Side-chain changes in a minibinder against PilT

The target is the bacterial twitching motility protein PilT.

Target sequence: MKLLIDTCAFLWFVSGDTKLSHRARAAMERKEAELILSAASIWELAIKSSLGRLILPCPLDEYIAEKIKSGFHILPLSWQHAAAVEAMPFHHRDPFDRLLAAQALAEKMPLVSSDAIFRRYKVDMIW

Starting minibinder: MTRKEKARAFMEAFVGDRPEVTLADMYAIKEDLLVLRHVIRKYLEAIKGDDDYADERKELQIDDGFMNDQIEAIEEQIAKKIAREQ

Predicted starting complex, target first:
Amino acid sequence: MKLLIDTCAFLWFVSGDTKLSHRARAAMERKEAELILSAASIWELAIKSSLGRLILPCPLDEYIAEKIKSGFHILPLSWQHAAAVEAMPFHHRDPFDRLLAAQALAEKMPLVSSDAIFRRYKVDMIW
Amino acid sequence: MTRKEKARAFMEAFVGDRPEVTLADMYAIKEDLLVLRHVIRKYLEAIKGDDDYADERKELQIDDGFMNDQIEAIEEQIAKKIAREQ
Repeated sequence: MKLLIDTCAFLWFVSGDTKLSHRARAAMERKEAELILSAASIWELAIKSSLGRLILPCPLDEYIAEKIKSGFHILPLSWQHAAAVEAMPFHHRDPFDRLLAAQALAEKMPLVSSDAIFRRYKVDMIW
Repeated sequence: MTRKEKARAFMEAFVGDRPEVTLADMYAIKEDLLVLRHVIRKYLEAIKGDDDYADERKELQIDDGFMNDQIEAIEEQIAKKIAREQ
């Protein structure tokens, strides 16, 4: 089962942080789970790191490469995803979150996220 | 370092002088950046002049600038890659 992982859930999973819910961690740790990280999340991490708003344990390129080796797959952005965002109601104030919701709907993937506002887009959520 | 210099350094570390990174990979990175910038700009357009979104507008303008700098940086890396392969 393909799981789209939001940026916060990704960081909490890889760091072993207890802020990741037990249900989310159990779903992500299943052998059948395919863990999907959006390219939008990679660039969100890049922006926050470059502005000093996020400290990563190593340079971002090494960090992402290590996670791909450990089993994460990268979902690239497409103009289909951009078009889907334009059709969405304006619930989120964060374009990264709106894009993740659009990708989850377009790709028919459940989204692992703690942010209940994703339910307003009718995204299938795991938390 | 200037913002543009930081973007060039980041992109050089990310894709520079890595034989495993192909031109096709670099164009895919550029496409990701272009799509994301488009989404950011559509959001900025939607909140233009809306005082309720003043803080978001400020943050998104920073994000837009970051996207622009990275697009320039990947374009420079693509040009370098083409030149090396000739």

All structures and binding outcomes described here are computed predictions, not measurements.

1. The first variant changes binder glutamate 56 to tyrosine and is disfavored by the calculation. The glutamate, in helix 3, lies against target Arg93 and forms a salt bridge with it. Tyrosine has no charge to offer the arginine, which may explain the result, although the variant cannot be placed on the target with confidence. The starting design remains the running best.

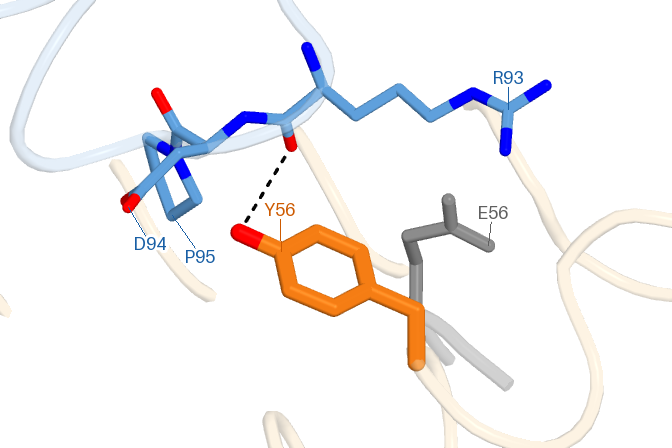
Binder glutamate 56 to tyrosine near target Arg93, Asp94 and Pro95, with the old side chain gray, the new one orange and the target's residues blue. Dashes in these pictures mark polar contacts in a single prediction; the description keeps to bonds found in a majority of the models.

2. Changing binder leucine 33 to arginine is strongly disfavored. From helix 2, the leucine rests against the indole ring of target Trp43. The modelled complex is too uncertain to show where arginine goes, but putting a charge into a nonpolar contact is a likely cause. Leucine stays.

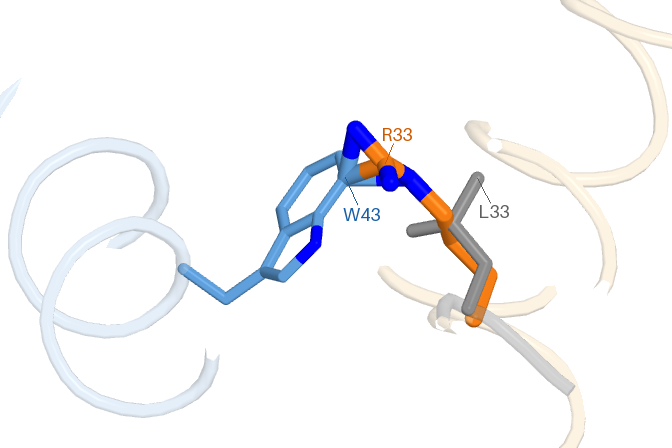
Binder leucine 33 to arginine, beside target Trp43.

3. The next change, binder alanine 28 to glutamine, is strongly favored by the calculation. Alanine at this helix 2 position has no consistent contact with the target, whereas glutamine reaches target Pro76 and hydrogen-bonds to the backbone of target Leu77. This added anchor probably accounts for the gain, though other contacts shift too. Binder Met11 and Phe14 now meet target Trp43, and binder Leu34 meets target Trp79, while binder Glu31 loses its hydrogen bond to that residue and binder Ala46 leaves target Phe90. The variant becomes the running best.

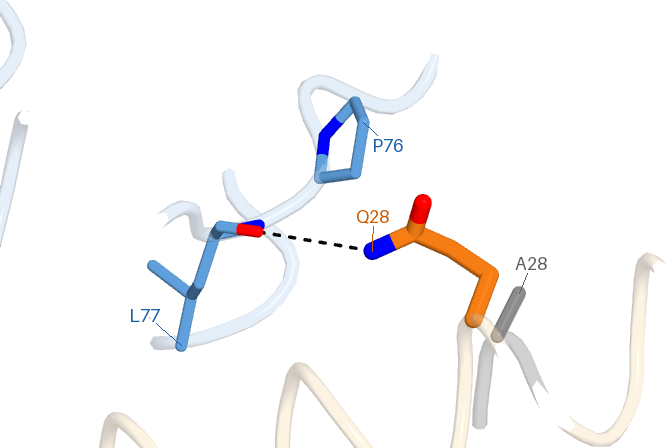
Binder alanine 28 to glutamine, with target Pro76 and Leu77.

4. Two changes in binder helix 3, phenylalanine 66 to tryptophan and glutamine 70 to phenylalanine, are together neither favored nor disfavored. Position 66 keeps target Ile47 but trades target Trp43 and Ala46 for Ser50 and Leu51. The new ring at 70 retains glutamine's contact with target Trp43 and picks up Ala46. The packing seems to be redistributed without net benefit, and neither change is kept.

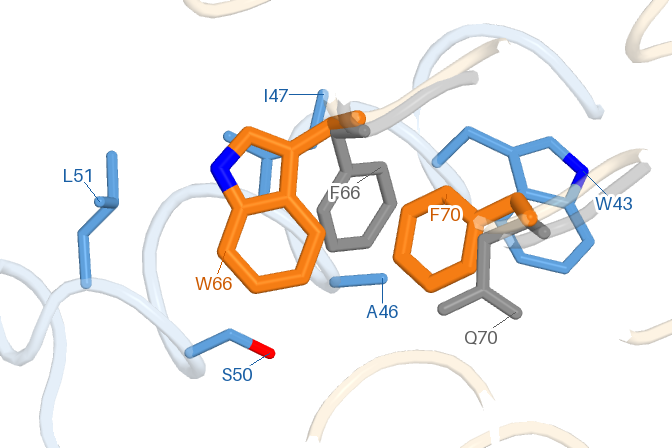
Binder phenylalanine 66 to tryptophan and glutamine 70 to phenylalanine, with target Trp43, Ala46, Ile47, Ser50 and Leu51.

5. Changing binder tyrosine 43 to tryptophan makes no clear difference to the calculation. The tyrosine, in helix 2, sits among target Phe90, Arg93, Pro95 and Arg98 and hydrogen-bonds to the target backbone at His92 and Arg93. Tryptophan covers much the same surface but gives up those bonds and the proline, which binder Ile40 now touches. Gains and losses may cancel, and the running best is unchanged.

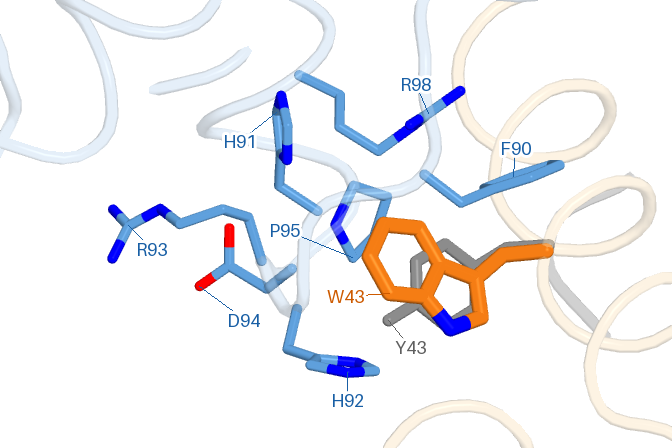
Binder tyrosine 43 to tryptophan, among target Phe90, His92, Arg93, Pro95 and Arg98.

6. At the same binder position, tyrosine 43 to methionine is favored. Methionine also forgoes the backbone hydrogen bonds, but it keeps target Phe90, Arg93, Pro95 and Arg98 and adds Asp94. One helical turn away, binder Val39 gains contact with target Val85, Pro95 and Leu99. A slender, flexible side chain may let the helix settle more snugly than either aromatic residue does. Met43 joins the running best.

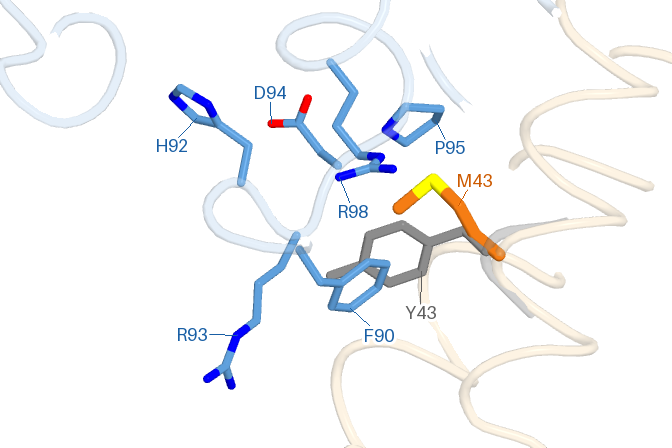
Binder tyrosine 43 to methionine, among target Phe90, Arg93, Asp94, Pro95 and Arg98.

7. A variant changing binder alanine 13 to glycine comes out level with the running best. Either residue at this helix 1 position only grazes target Asp61, so the methyl group appears to contribute little to the interface. Alanine is retained.

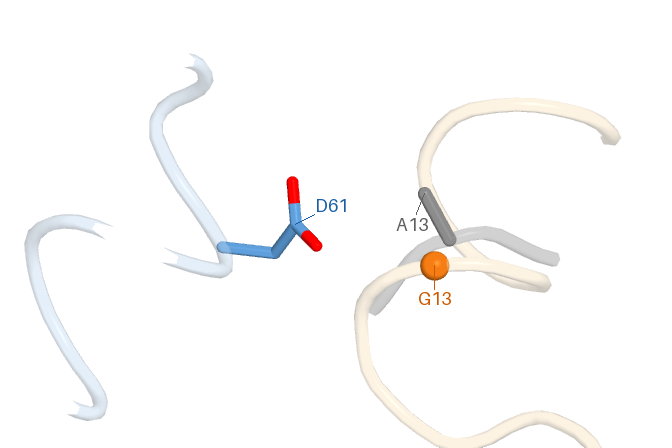
Binder alanine 13 to glycine, near target Asp61.

8. This variant combines binder leucine 36 to isoleucine with glutamine 70 to phenylalanine, and the calculation favors it. Isoleucine, in helix 2, fills the same hydrophobic site as leucine, formed by target Trp43, Leu77, Phe96 and Leu99. Phenylalanine extends the reach of position 70 from target Trp43 to Ala46 and Ile47, a nonpolar surface suited to its ring. Binder Phe66 withdraws from target Trp43 and Ala46, while binder Lys6 gains a hydrogen bond to the backbone of target Ser50. Neither change is tested alone, so the credit belongs to the pair, and both are carried forward.

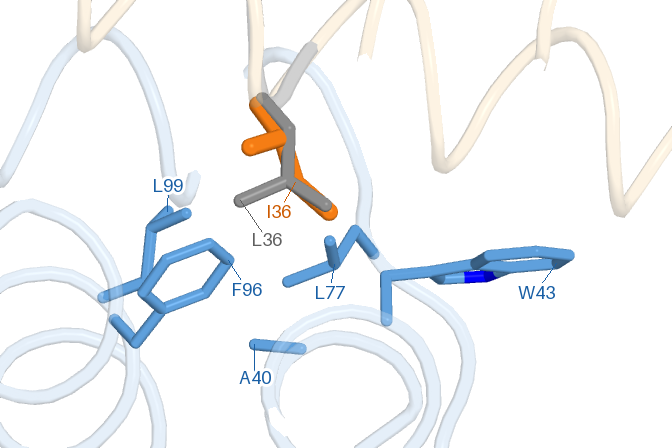
Binder leucine 36 to isoleucine, with target Trp43, Leu77, Phe96 and Leu99.

9. Binder valine 35 to tyrosine, together with phenylalanine 66 to tryptophan, is disfavored. The larger side chains find no new partners: position 35 in helix 2 still meets target Leu77, Ser78, Trp79 and Ala82, and position 66 still meets target Ile47, Ser50 and Leu51. Meanwhile, binder helix 1 loses some packing against target Ser50 and Asp61. The extra bulk may unsettle the fit, though neither change can be singled out. Both are dropped.

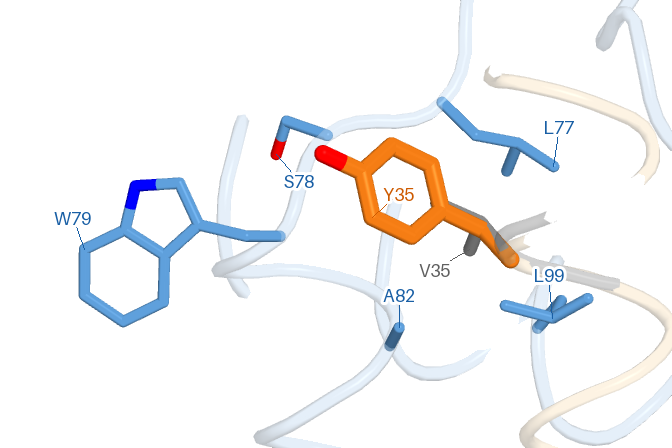
Binder valine 35 to tyrosine, with target Leu77, Ser78, Trp79 and Ala82.

10. With binder phenylalanine 10 to leucine and histidine 38 to isoleucine, the calculation shows no preference. Leucine, in helix 1, keeps target Leu60 but no longer reaches target Trp43, Ala46 or Asp61. Isoleucine, in helix 2, stays against target Trp79 but cannot make histidine's hydrogen bond to target Glu86. Neighbors may compensate, since binder Phe14 gains target Leu60 and binder Lys42 forms a salt bridge with target Glu86. The running best stands.

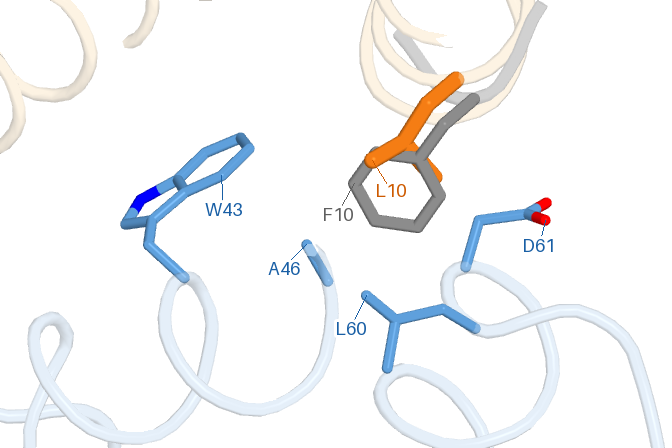
Binder phenylalanine 10 to leucine, with target Trp43, Ala46, Leu60 and Asp61.

11. Pairing binder lysine 6 to serine with methionine 43 to tyrosine gives a disfavored variant. Serine, in helix 1, loses the longer lysine's packing and backbone hydrogen bond at target Ser50. Tyrosine recovers a hydrogen bond to the backbone of target Arg93 but loses target Asp94. The result agrees with the preference for methionine in variant 6, although removing the lysine may also cost something. The binder keeps Lys6 and Met43.

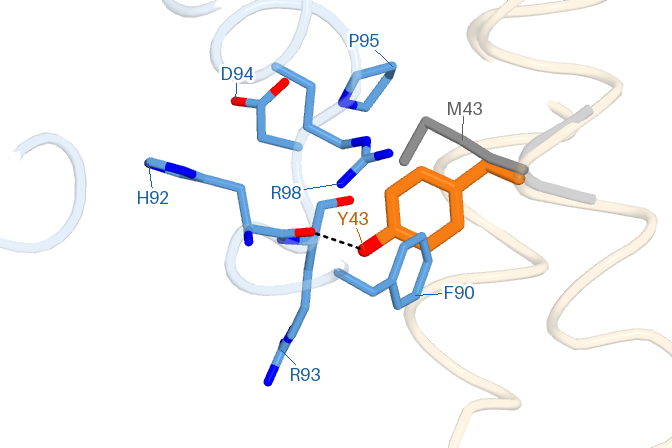
Binder methionine 43 to tyrosine, among target Phe90, Arg93, Asp94, Pro95 and Arg98.

12. Changing binder isoleucine 29 to phenylalanine is disfavored by the calculation. Both side chains contact target Trp43 from helix 2, so the ring adds no partner. Binder Phe10 and Ala13 lose touch with target Asp61, and binder Phe14 with target Ile64, suggesting that the larger residue nudges helix 1 out of place. Isoleucine stays.

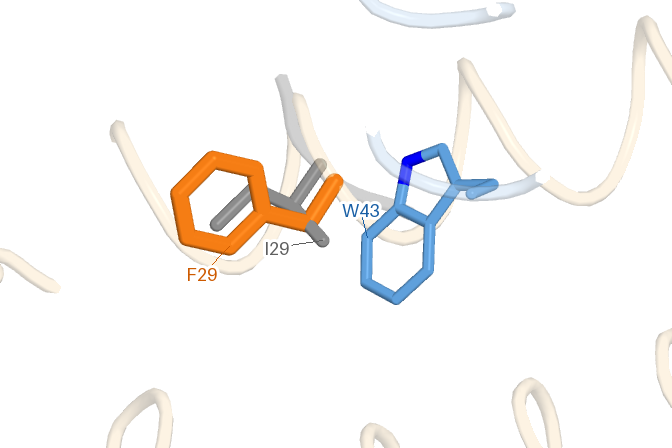
Binder isoleucine 29 to phenylalanine, beside target Trp43.

13. Binder arginine 18 to lysine is neither favored nor disfavored. From the loop after helix 1, arginine forms a salt bridge with target Asp61 and a hydrogen bond to its backbone, while lysine makes no lasting target contact. The contacts do not explain why this loss is tolerated. The change is not adopted.

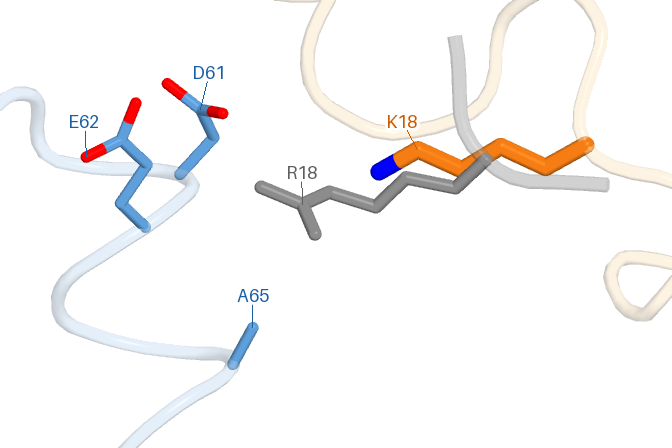
Binder arginine 18 to lysine, near target Asp61, Glu62 and Ala65.

14. Changing binder aspartate 63 to tyrosine leaves the prediction essentially where it was. The aspartate, in helix 3, only skims target Ile47, Pro95 and Phe96, whereas tyrosine lies against them. A ring suits these nonpolar residues, yet the fuller contact brings no evident advantage, and aspartate remains.

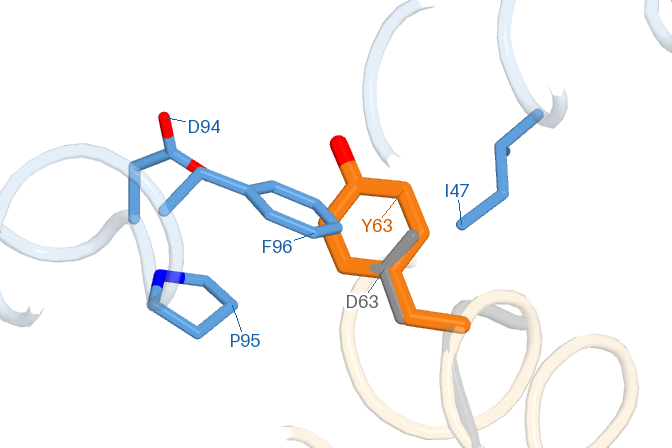
Binder aspartate 63 to tyrosine, with target Ile47, Pro95 and Phe96.

15. For binder tyrosine 53 to tryptophan, the outcome is a tie with the running best. Either ring reaches from the loop between helices 2 and 3 to target Phe90 and Arg93. Nearby, binder Ala46 replaces binder Ile47 against target Phe90, and the backbone of binder Asp52 gains a hydrogen bond to target Arg93. The two aromatics appear to serve equally well, and tyrosine is kept.

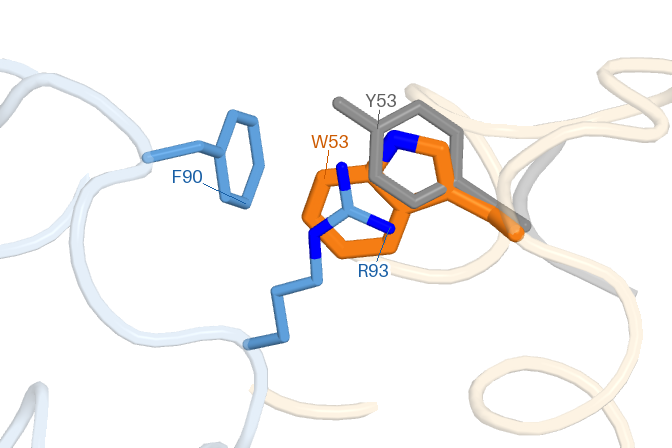
Binder tyrosine 53 to tryptophan, with target Phe90 and Arg93.

16. Binder lysine 42 to glutamine is neutral in the calculation. Both side chains lean from helix 2 against target Glu86, and no other contact shifts. The positive charge therefore seems dispensable despite its acidic neighbor. The running best retains lysine.

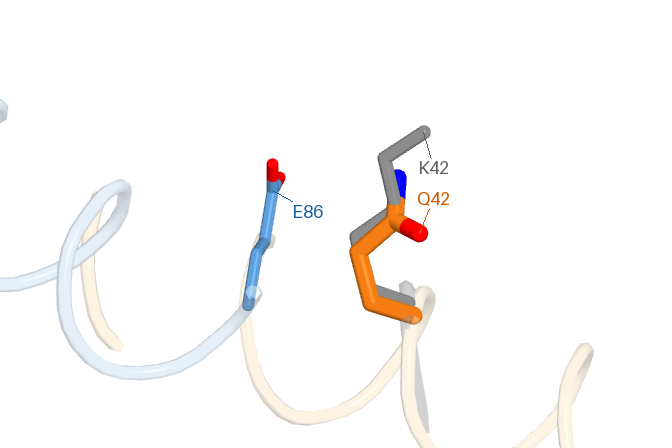
Binder lysine 42 to glutamine, beside target Glu86.

17. A change of binder isoleucine 40 to methionine is disfavored. Isoleucine, in helix 2, touches target Pro95, and the longer methionine also reaches target Phe96. However, binder Phe10 loses target Asp61 and binder Phe14 loses target Ile64. As in variant 12, a change in helix 2 may disturb the seating of helix 1. Isoleucine is retained.

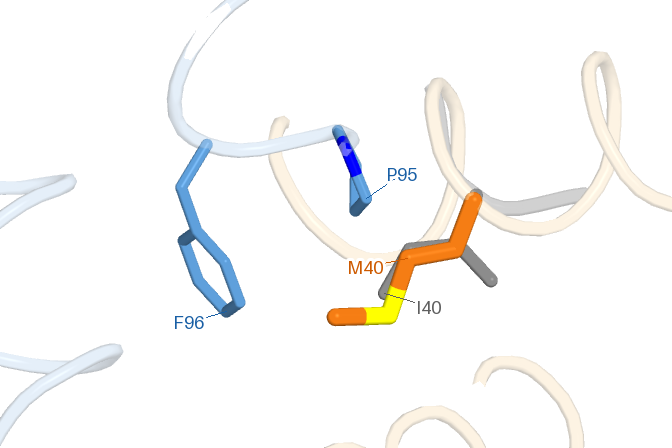
Binder isoleucine 40 to methionine, with target Pro95 and Phe96.

The best design overall is variant 8, which the calculation strongly favors over the start and whose interface is predicted with confidence. It carries alanine 28 to glutamine, leucine 36 to isoleucine, tyrosine 43 to methionine and glutamine 70 to phenylalanine.

Final sequence: MTRKEKARAFMEAFVGDRPEVTLADMYQIKEDLLVIRHVIRKMLEAIKGDDDYADERKELQIDDGFMNDFIEAIEEQIAKKIAREQ

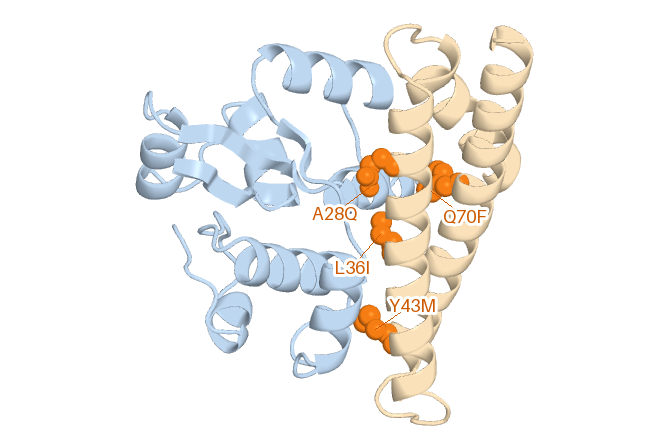
The whole final complex, with the target pale blue, the binder pale orange and the side chains that differ from the start as orange spheres.

Against PilT, the predictions favor a binder that surrounds target Trp43 with nonpolar side chains from all three helices, here Phe10, Met11, Phe14, Ile29, Leu33, Ile36 and Phe70. The support for Ile36 and Phe70 applies to the two together. Binder helix 2 carries much of the remaining interface, with Val35 and Val39 as compact hydrophobic contacts. Toward one end, glutamine at binder position 28 is strongly preferred to alanine, probably because it can reach the backbone of target Leu77. Toward the other, methionine at binder position 43 is preferred to tyrosine or tryptophan against the target surface from Phe90 to Arg98.

Charges matter unevenly in these predictions. Binder Glu56, opposite target Arg93, is worth keeping, whereas the salt bridge from binder Arg18 and the charge of binder Lys42 can each be lost without clear cost. The predictions argue against arginine at binder position 33, tyrosine at 56, phenylalanine at 29, methionine at 40, and larger aromatics at 35 and 66 together. They favor side chains sized to let the neighboring helices stay seated, and give no dependable reward for simply touching more of the target.